Designing a minibinder against D-aminoacyl-tRNA deacylase

A loop leucine, followed by two acidic residues, marks this site on an opisthokont D-aminoacyl-tRNA deacylase. A second loop nearby carries a lysine, a phenylalanine and a tyrosine. The structures and outcomes here are model-based predictions, and none has been tested at the bench.

Target sequence: MRAVIQRVRAAKVTVLDELVSSIGPGLCVLVGIKCSDTTTDVEYLVRKILALRLFEDEGKRWQKSVKDLQLDILCVSQFTLYHRLKGNKPDFSAAMKGEDANQLYNHFLDRLRQSYDASKIQDGKFGAYMQVHIENDGPVTIELESPQPKHSEECVDK

Starting sequence of the 90-residue binder: GALSPEQQKLLERFMRVIDKMHDALQEAKASGYKDYAKYSERAEKYYHEMVRMYEEIKRAFGKDSPEFERAKALALFLHKEYMEFLEANQ

Structure prediction before any mutation:
């Protein structure tokens, strides 16, 4: 399970120019789900997202987590984080598909809300064509991946 | 004013995409959402085409035009129907 975490001054999602969700200062988290991911991968990401010290305290960098400062988190599902590049056309066969991906993503959101504060967790619209507006503050960008098994099962699309 | 031939053709193509997408979603609903793979591929294809044409109409007519206002209303309606289709697959 992968995440791209950006520290933001603001972020929002629109669909067909309609506002879906919006946050001020906090984190924008793009989440990719691998075909072999389980709830164990969810727990790892939830813990790391809430605990990473990406914010300042009294002018000192890397001191406070999003949870320490009680800031908002905007999450967006992003299957393209599980890409393979042999040429210029990306291959996404390693990404979990369809309803299974939606279910695990919703479980991730539920766990994040339970571990933090449901009112501070915003979501995009799973399966929609979204415009994601990100005002990165810094910039600060962190790539995260859950621990991988030694021999992961490949996802093969027929 | 009068629409150019290019503007008319764009609106006609958009309406065909809207009709095809609506038909696909209504067929899926009428089937009780059976055979999701069949309907999912069609619905996704038309949803992406609808969104692309929405942006083309916005550029061609402007965001404040009555043509774009109608296109937006239709697109938002089908977007809602498509989200209901995706939720029914759960």
């Amino acid at each position: 399970m992968r995440a791209v975490i950006q520290r933001v001054r603001a972020a929002k999602v629109t669909v067909l120019d309609e506002l879906v969700s919006s946050i001020g200062p906090g984190l924008c988290v793009l989440v990719g789900i691998k075909c072999s991911d389980t709830t164990t991968d969810v727990e790892y990401l939830v813990r790391k997202i809430l605990a990473l010290r990406l914010f300042e305290d009294e002018g000192k960098r890397w001191q406070k987590s999003v949870k320490d400062l009680q800031l908002d988190i905007l999450c967006v599902s992003q299957f393209t984080l599980y890409h393979r590049l042999k040429g210029n056309k990306p291959d996404f066969s390693a990404a979990m598909k369809g309803e299974d991906a939606n279910q695990l993503y919703n479980h991730f959101l539920d766990r994040l809300r339970q571990s933090y504060d449901a009112s501070k967790i915003q979501d995009g619209k799973f399966g929609a064509y979204m415009q994601v507006h990100i005002e990165n503050d810094g910039p600060v960008t962190i790539e995260l991946e859950s621990p991988q098994p030694k021999h992961s099962e490949e996802c093969v699309d027929k | 004013g009068a629409l150019s031939p290019e503007q008319q053709k764009l609106l006609e193509r958009f309406m065909r995409v809207i009709d095809k997408m609506h038909d696909a979603l209504q067929e899926a609903k009428a089937s009780g959402y059976k055979d999701y793979a069949k309907y999912s591929e069609r619905a996704e294809k038309y949803y992406h085409e609808m969104v692309r044409m929405y942006e083309e109409i916005k550029r061609a007519f402007g965001k404040d035009s009555p043509e774009f206002e109608r296109a937006k209303a239709l697109a938002l309606f089908l977007h809602k129907e498509y989200m209901e289709f995706l939720e029914a697959n759960q």

Each variant is compared with the parent sequence, meaning the best design so far. All mutations are in the binder.

1. Do F68->L and L76->Q together help or harm predicted binding? Result: They harm it. Both sit in helix 3. F68 only grazes the target's D17, and L68 makes no lasting contact. Q76 still lies against the target's L16 and E18 and adds a hydrogen bond to E18, but binder Y54 loses its bond to the L16 backbone. That loss, or a polar amide beside leucine, may outweigh the new bond.

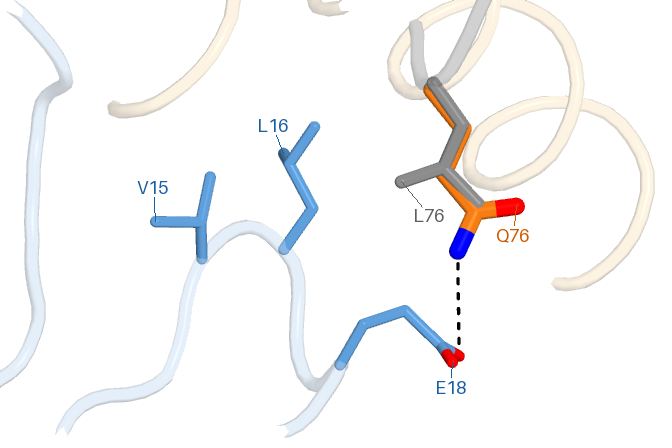
L76->Q beside target V15, L16 and E18, with the old side chain gray, the new one orange and the target's residues blue. These views use one predicted model apiece and draw its polar contacts as dashes; the description keeps to bonds found in a majority of the models.

2. Say we engineer A24->L and L86->F into the binder: is the prediction a gain, a loss or no real change? Result: A gain, and this variant becomes the parent sequence. Position 24, in helix 1, stays clear of the target. In helix 3, L86 rests only on the target's G127, whereas F86 also reaches F126. A broad ring plausibly covers this loop better, although L24 could contribute indirectly.

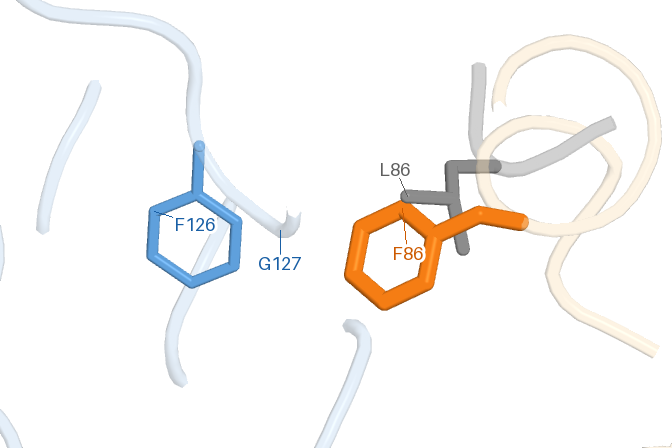
L86->F with target F126 and G127.

3. Is the variant with K72->L and N89->E expected to bind better or worse than the parent sequence? Result: Much worse. No reliable bound arrangement emerges. In the parent's helix 3, K72 forms a salt bridge with the target's E18, and N89 hydrogen-bonds to its E99. Leucine cannot make that bridge, and glutamate could repel E99, so either mutation might be responsible.

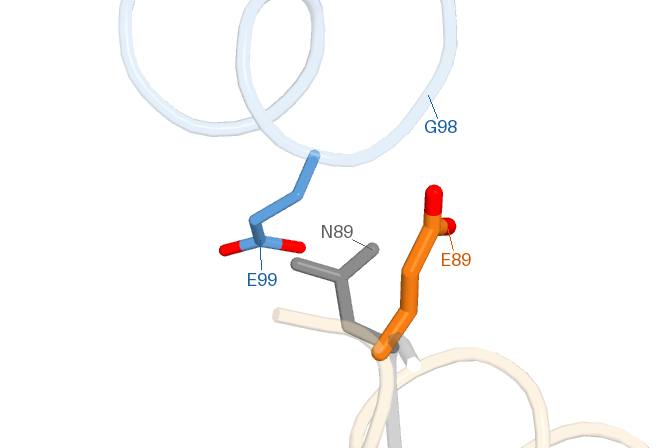
N89->E with target G98 and E99.

4. Do Y47->F and Y54->I make the binder stickier in the model? Result: No, far less sticky. Its placement on the target becomes uncertain. Both tyrosines belong to helix 2. Y47 lies against the target's A128 and Y129 and hydrogen-bonds to the Y129 backbone, while Y54 covers L16 and D17 and bonds to the L16 backbone and to D17. Neither replacement has a hydroxyl, which may leave the helix poorly anchored.

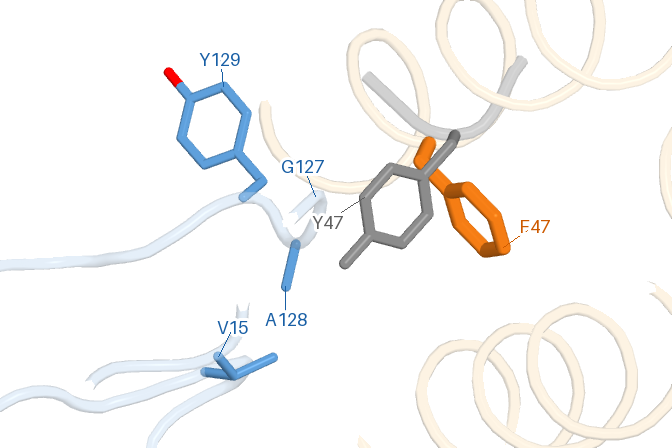
Y47->F overlaid on the parent's pose, with target V15, G127, A128 and Y129.

5. What is the predicted effect of E55->R and L76->I? Result: Strongly unfavourable. In helix 2, the mutation removes a negative charge near the target's D17, but R55 settles against Y129 instead of pairing with the acid. I76 keeps contact with the target's E18 and loses L16. Isoleucine branches close to the backbone and may fit here less well than leucine.

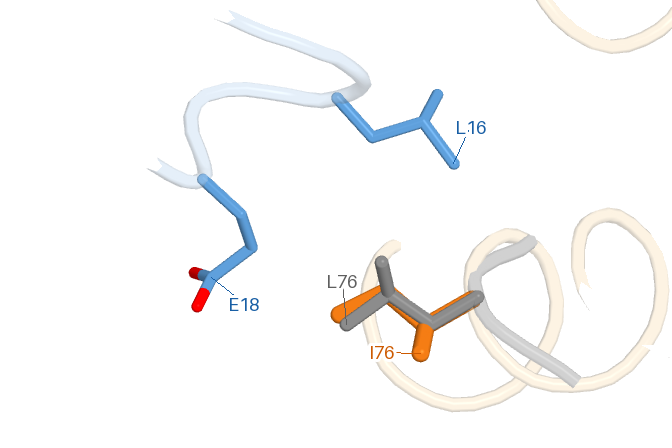
L76->I with target L16 and E18.

6. Does the model suggest that E55->I and A75->P favour binding or disfavour it? Result: They strongly disfavour it. The binder has no dependable docked position. A75 normally nestles against the target's L16 from within helix 3, where proline would probably disrupt the backbone hydrogen bonds. Any benefit from removing the E55 charge near the target's D17 is hidden.

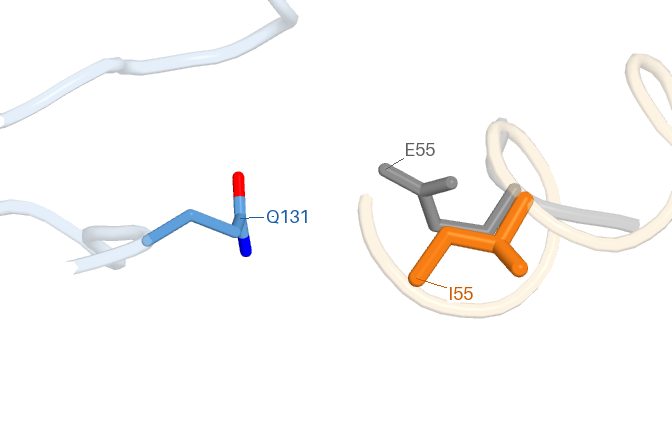
E55->I overlaid on the parent's pose, with target Q131.

7. Are L76->N and N89->D predicted to help or harm? Result: They harm binding badly. The short, polar N76 hardly reaches the target's L16 and E18, and binder K72 stops packing against E18. D89 remains beside the target's E99 but replaces a hydrogen bond with a meeting of like charges. Both ends of this contact surface on helix 3 seem to suffer.

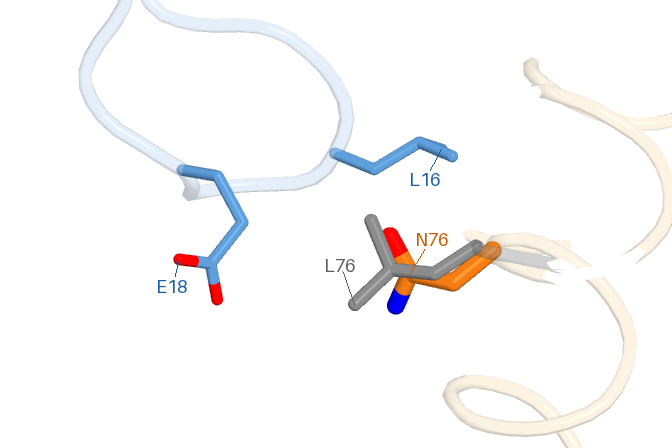
L76->N with target L16 and E18.

8. With Y54->F and H79->Q, should we expect a gain, a loss or no real change? Result: A predicted loss. F54 still covers the target's L16 and D17 but cannot hydrogen-bond to them. Q79, in helix 3, touches the target's V15 and L16 just as histidine does, and binder H48 slips away from target Y129. The missing hydroxyl is a likely cause, though losing the histidine ring may also matter.

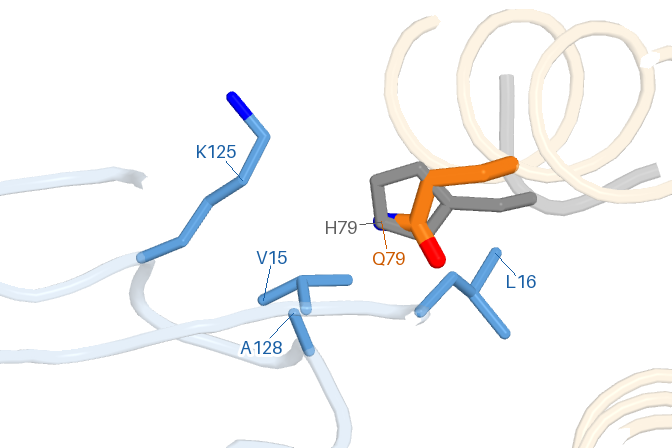
H79->Q with target V15, L16, K125 and A128.

9. Is a variant carrying Y47->F and L76->K modelled as better or worse than the parent sequence? Result: Far worse. The model cannot place it with confidence. F47 lacks the hydroxyl that bonds to the backbone of target Y129, and K76 puts a charge where leucine meets target L16. This is the second large drop involving Y47->F, each time with a different partner.

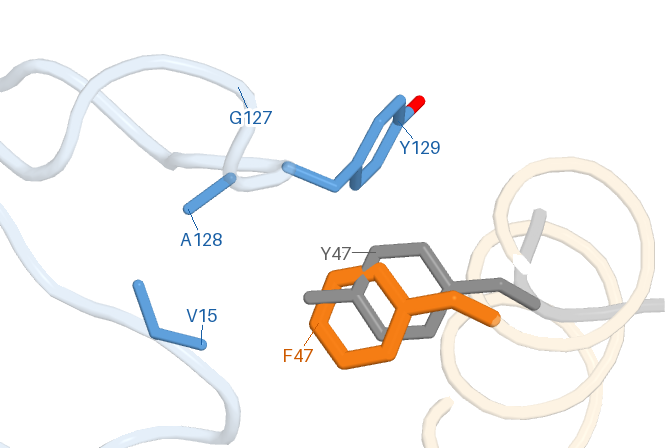
Y47->F with target V15, G127, A128 and Y129.

10. Would A75->L and F86->N be expected to make the binder stickier? Result: No, much less sticky. No convincing complex forms in the model. Leucine may be too bulky for the space that A75 fills beside the target's L16. Asparagine, meanwhile, offers little of the flat, nonpolar surface that F86 lays over the target's F126 and G127.

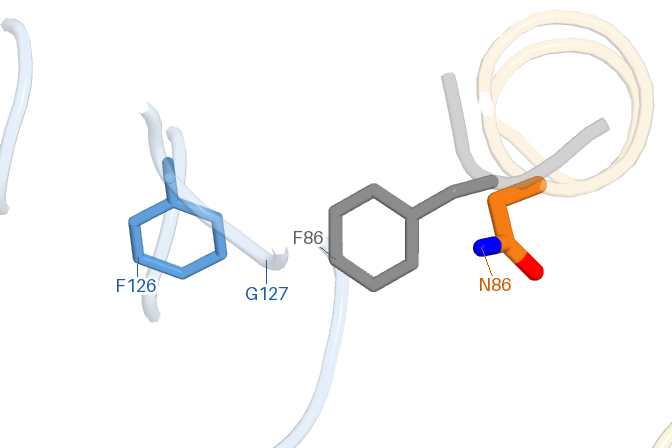
F86->N with target F126 and G127.

11. How do V51->L and F68->I affect computed binding? Result: Very unfavourably. The binding geometry is left unresolved. V51, in helix 2, touches the target's Y129, and a longer leucine might crowd it. F68 makes only glancing contact with target D17, so any harm from isoleucine there may come through the binder's own packing.

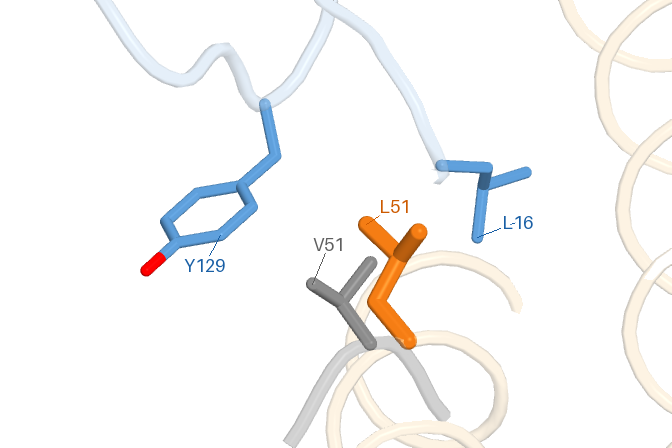
V51->L with target L16 and Y129.

12. Are M50->L and L76->Y predicted to favour binding or disfavour it? Result: They disfavour it. M50, in helix 2, just brushes the target's L16, and L50 loses that touch. Y76 keeps contact with the target's L16 and E18, and binder Q90 gains contact with N102. The contacts give no clear explanation, though tyrosine may be an awkwardly large fit.

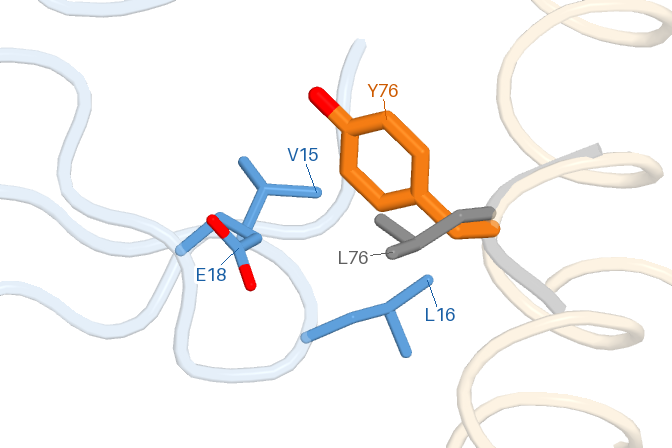
L76->Y with target V15, L16 and E18.

13. In the model, do Y54->D and L76->K help or harm? Result: They harm binding severely. No trustworthy pose is found. D54 removes the ring covering the target's L16 and would bring an acid close to D17. K76 also replaces a nonpolar neighbour of L16, so that target leucine probably loses cover from helices 2 and 3 at once.

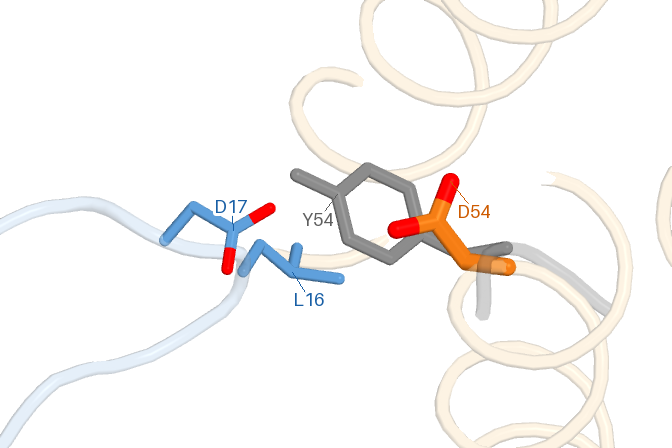
Y54->D with target L16 and D17.

14. Suppose we introduce V51->N and R52->E: is a gain, a loss or no real change predicted? Result: A gain, and both mutations join the parent sequence. N51 lies against the target's Y129 as valine does, and its helix 2 neighbour at 52 makes no persistent target contact before or after. Binder Q90 picks up target N102, but it also does so in variant 12. The contacts do not explain the improvement, and neither mutation can take sole credit.

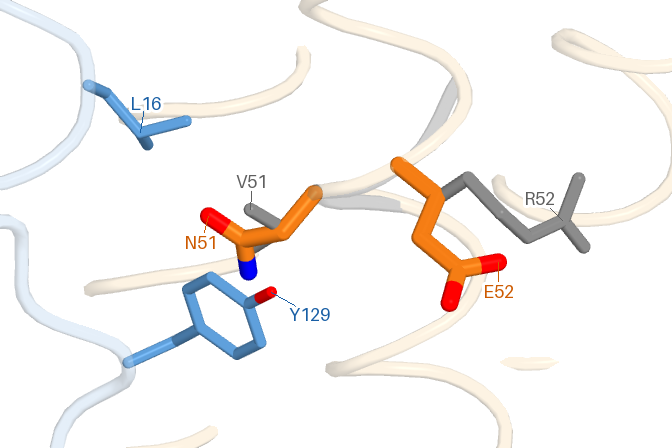
V51->N and R52->E with target L16 and Y129.

15. Is the K63->R and E84->A variant expected to bind better or worse than the parent sequence? Result: Neither, it is about the same, so the parent stays. R63 reaches from a binder loop to form a salt bridge with the target's D17 that lysine does not make. Position 84, in helix 3, stays off the target. D17 already pairs with binder K58, which may leave little for another positive charge to add.

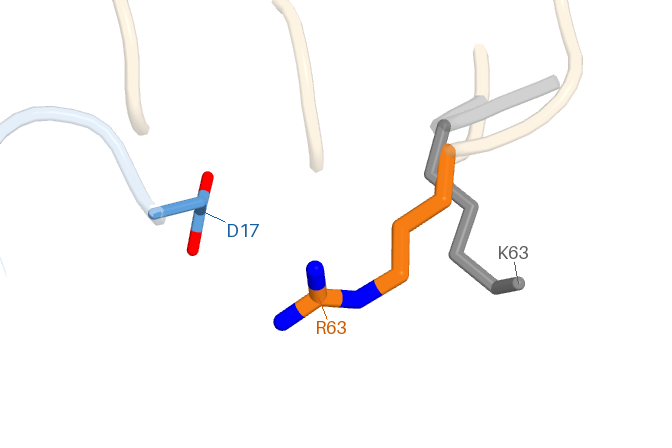
K63->R with target D17.

16. Do M50->L and L76->K make the modelled binder stickier? Result: No, less sticky. Neither residue at 50 holds a contact in this background. K76 gains a salt bridge with the target's E18 but gives up L16. Binder K72 also stops packing against E18, and Q90 against N102. The new charge pair appears to be a poor trade for the lost packing.

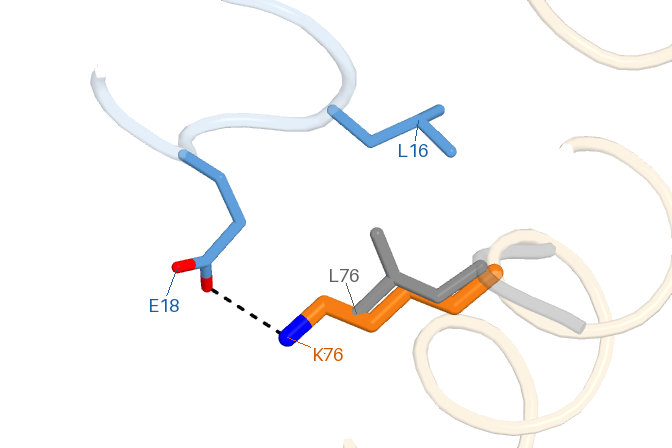
L76->K with target L16 and E18.

17. What effect is predicted for Y54->F with L76->K? Result: An unfavourable one. F54 again keeps its packing on the target's L16 and D17 but loses the hydrogen bonds. K76 bridges to E18 and this time still touches L16, while K72 again loses its packing on E18. Since K76 allows a defined pose here and in variant 16, the larger drops in variants 9 and 13 may owe more to F47 and D54, although their parent differs.

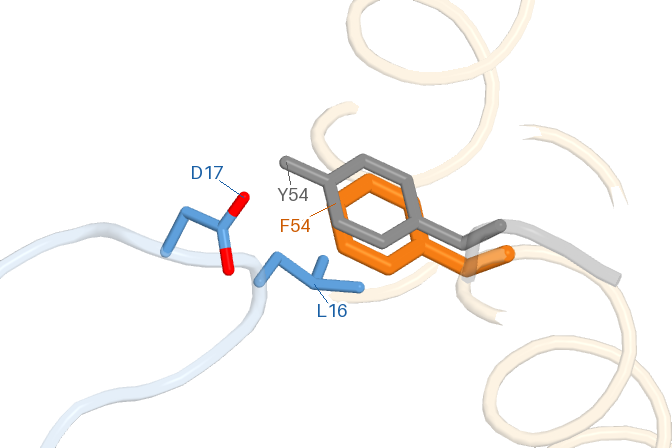
Y54->F with target L16 and D17.

18. Do E87->D and Q90->V favour or disfavour predicted binding? Result: Neither, it seems, and the parent is kept. In helix 3, the shorter D87 loses the salt bridge that E87 makes with the target's K125. At the binder's tip, V90 only skims the target's E99 and N102, losing glutamine's hydrogen bond to N102. These peripheral polar contacts probably contribute little, perhaps because water competes for them.

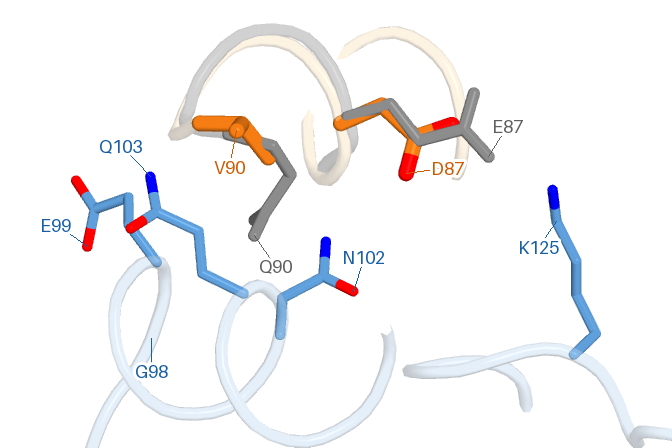
Q90->V and E87->D with target G98, E99, N102, Q103 and K125.

The best design overall is variant 14, which carries A24->L, V51->N, R52->E and L86->F. It has a confidently modelled interface and is predicted to bind far better than the starting design.

Final sequence: GALSPEQQKLLERFMRVIDKMHDLLQEAKASGYKDYAKYSERAEKYYHEMNEMYEEIKRAFGKDSPEFERAKALALFLHKEYMEFFEANQ

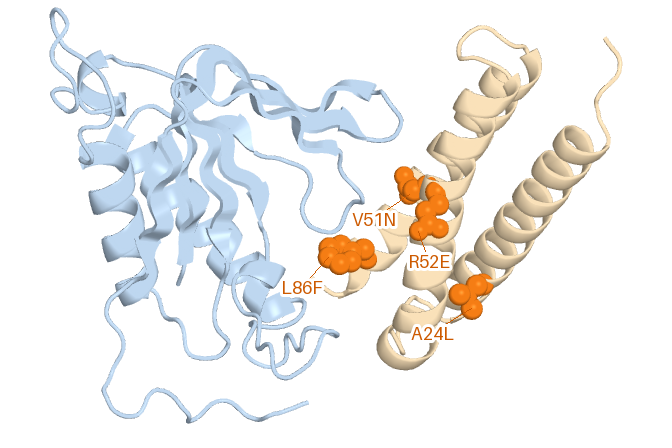
The whole final complex, with the target pale blue, the binder pale orange and the side chains that differ from the start shown as orange spheres.

What does this target want from a binder? With mutations tested only in pairs, the preferences are inferences. Around the target's L16, the predictions favour a small A75, a nonpolar L76, H79, and a tyrosine at 54 that both packs and hydrogen-bonds. Along the target's loop from K125 to Y129, they favour Y47 with its hydroxyl, M83 left in place, an aromatic ring at 86, and a compact asparagine at 51 together with E52. Binder K58 and K72 supply positive partners for the target's D17 and E18, while an extra salt bridge from 63 and the polar contacts from 87 and 90 appear to matter little.

The predictions argue against stripping the hydroxyl from either interface tyrosine, putting proline or bulk at 75, and placing an acid at 89 near the target's E99. Every variant that replaces L76 also fares worse in the model, even when it gains a hydrogen bond or salt bridge.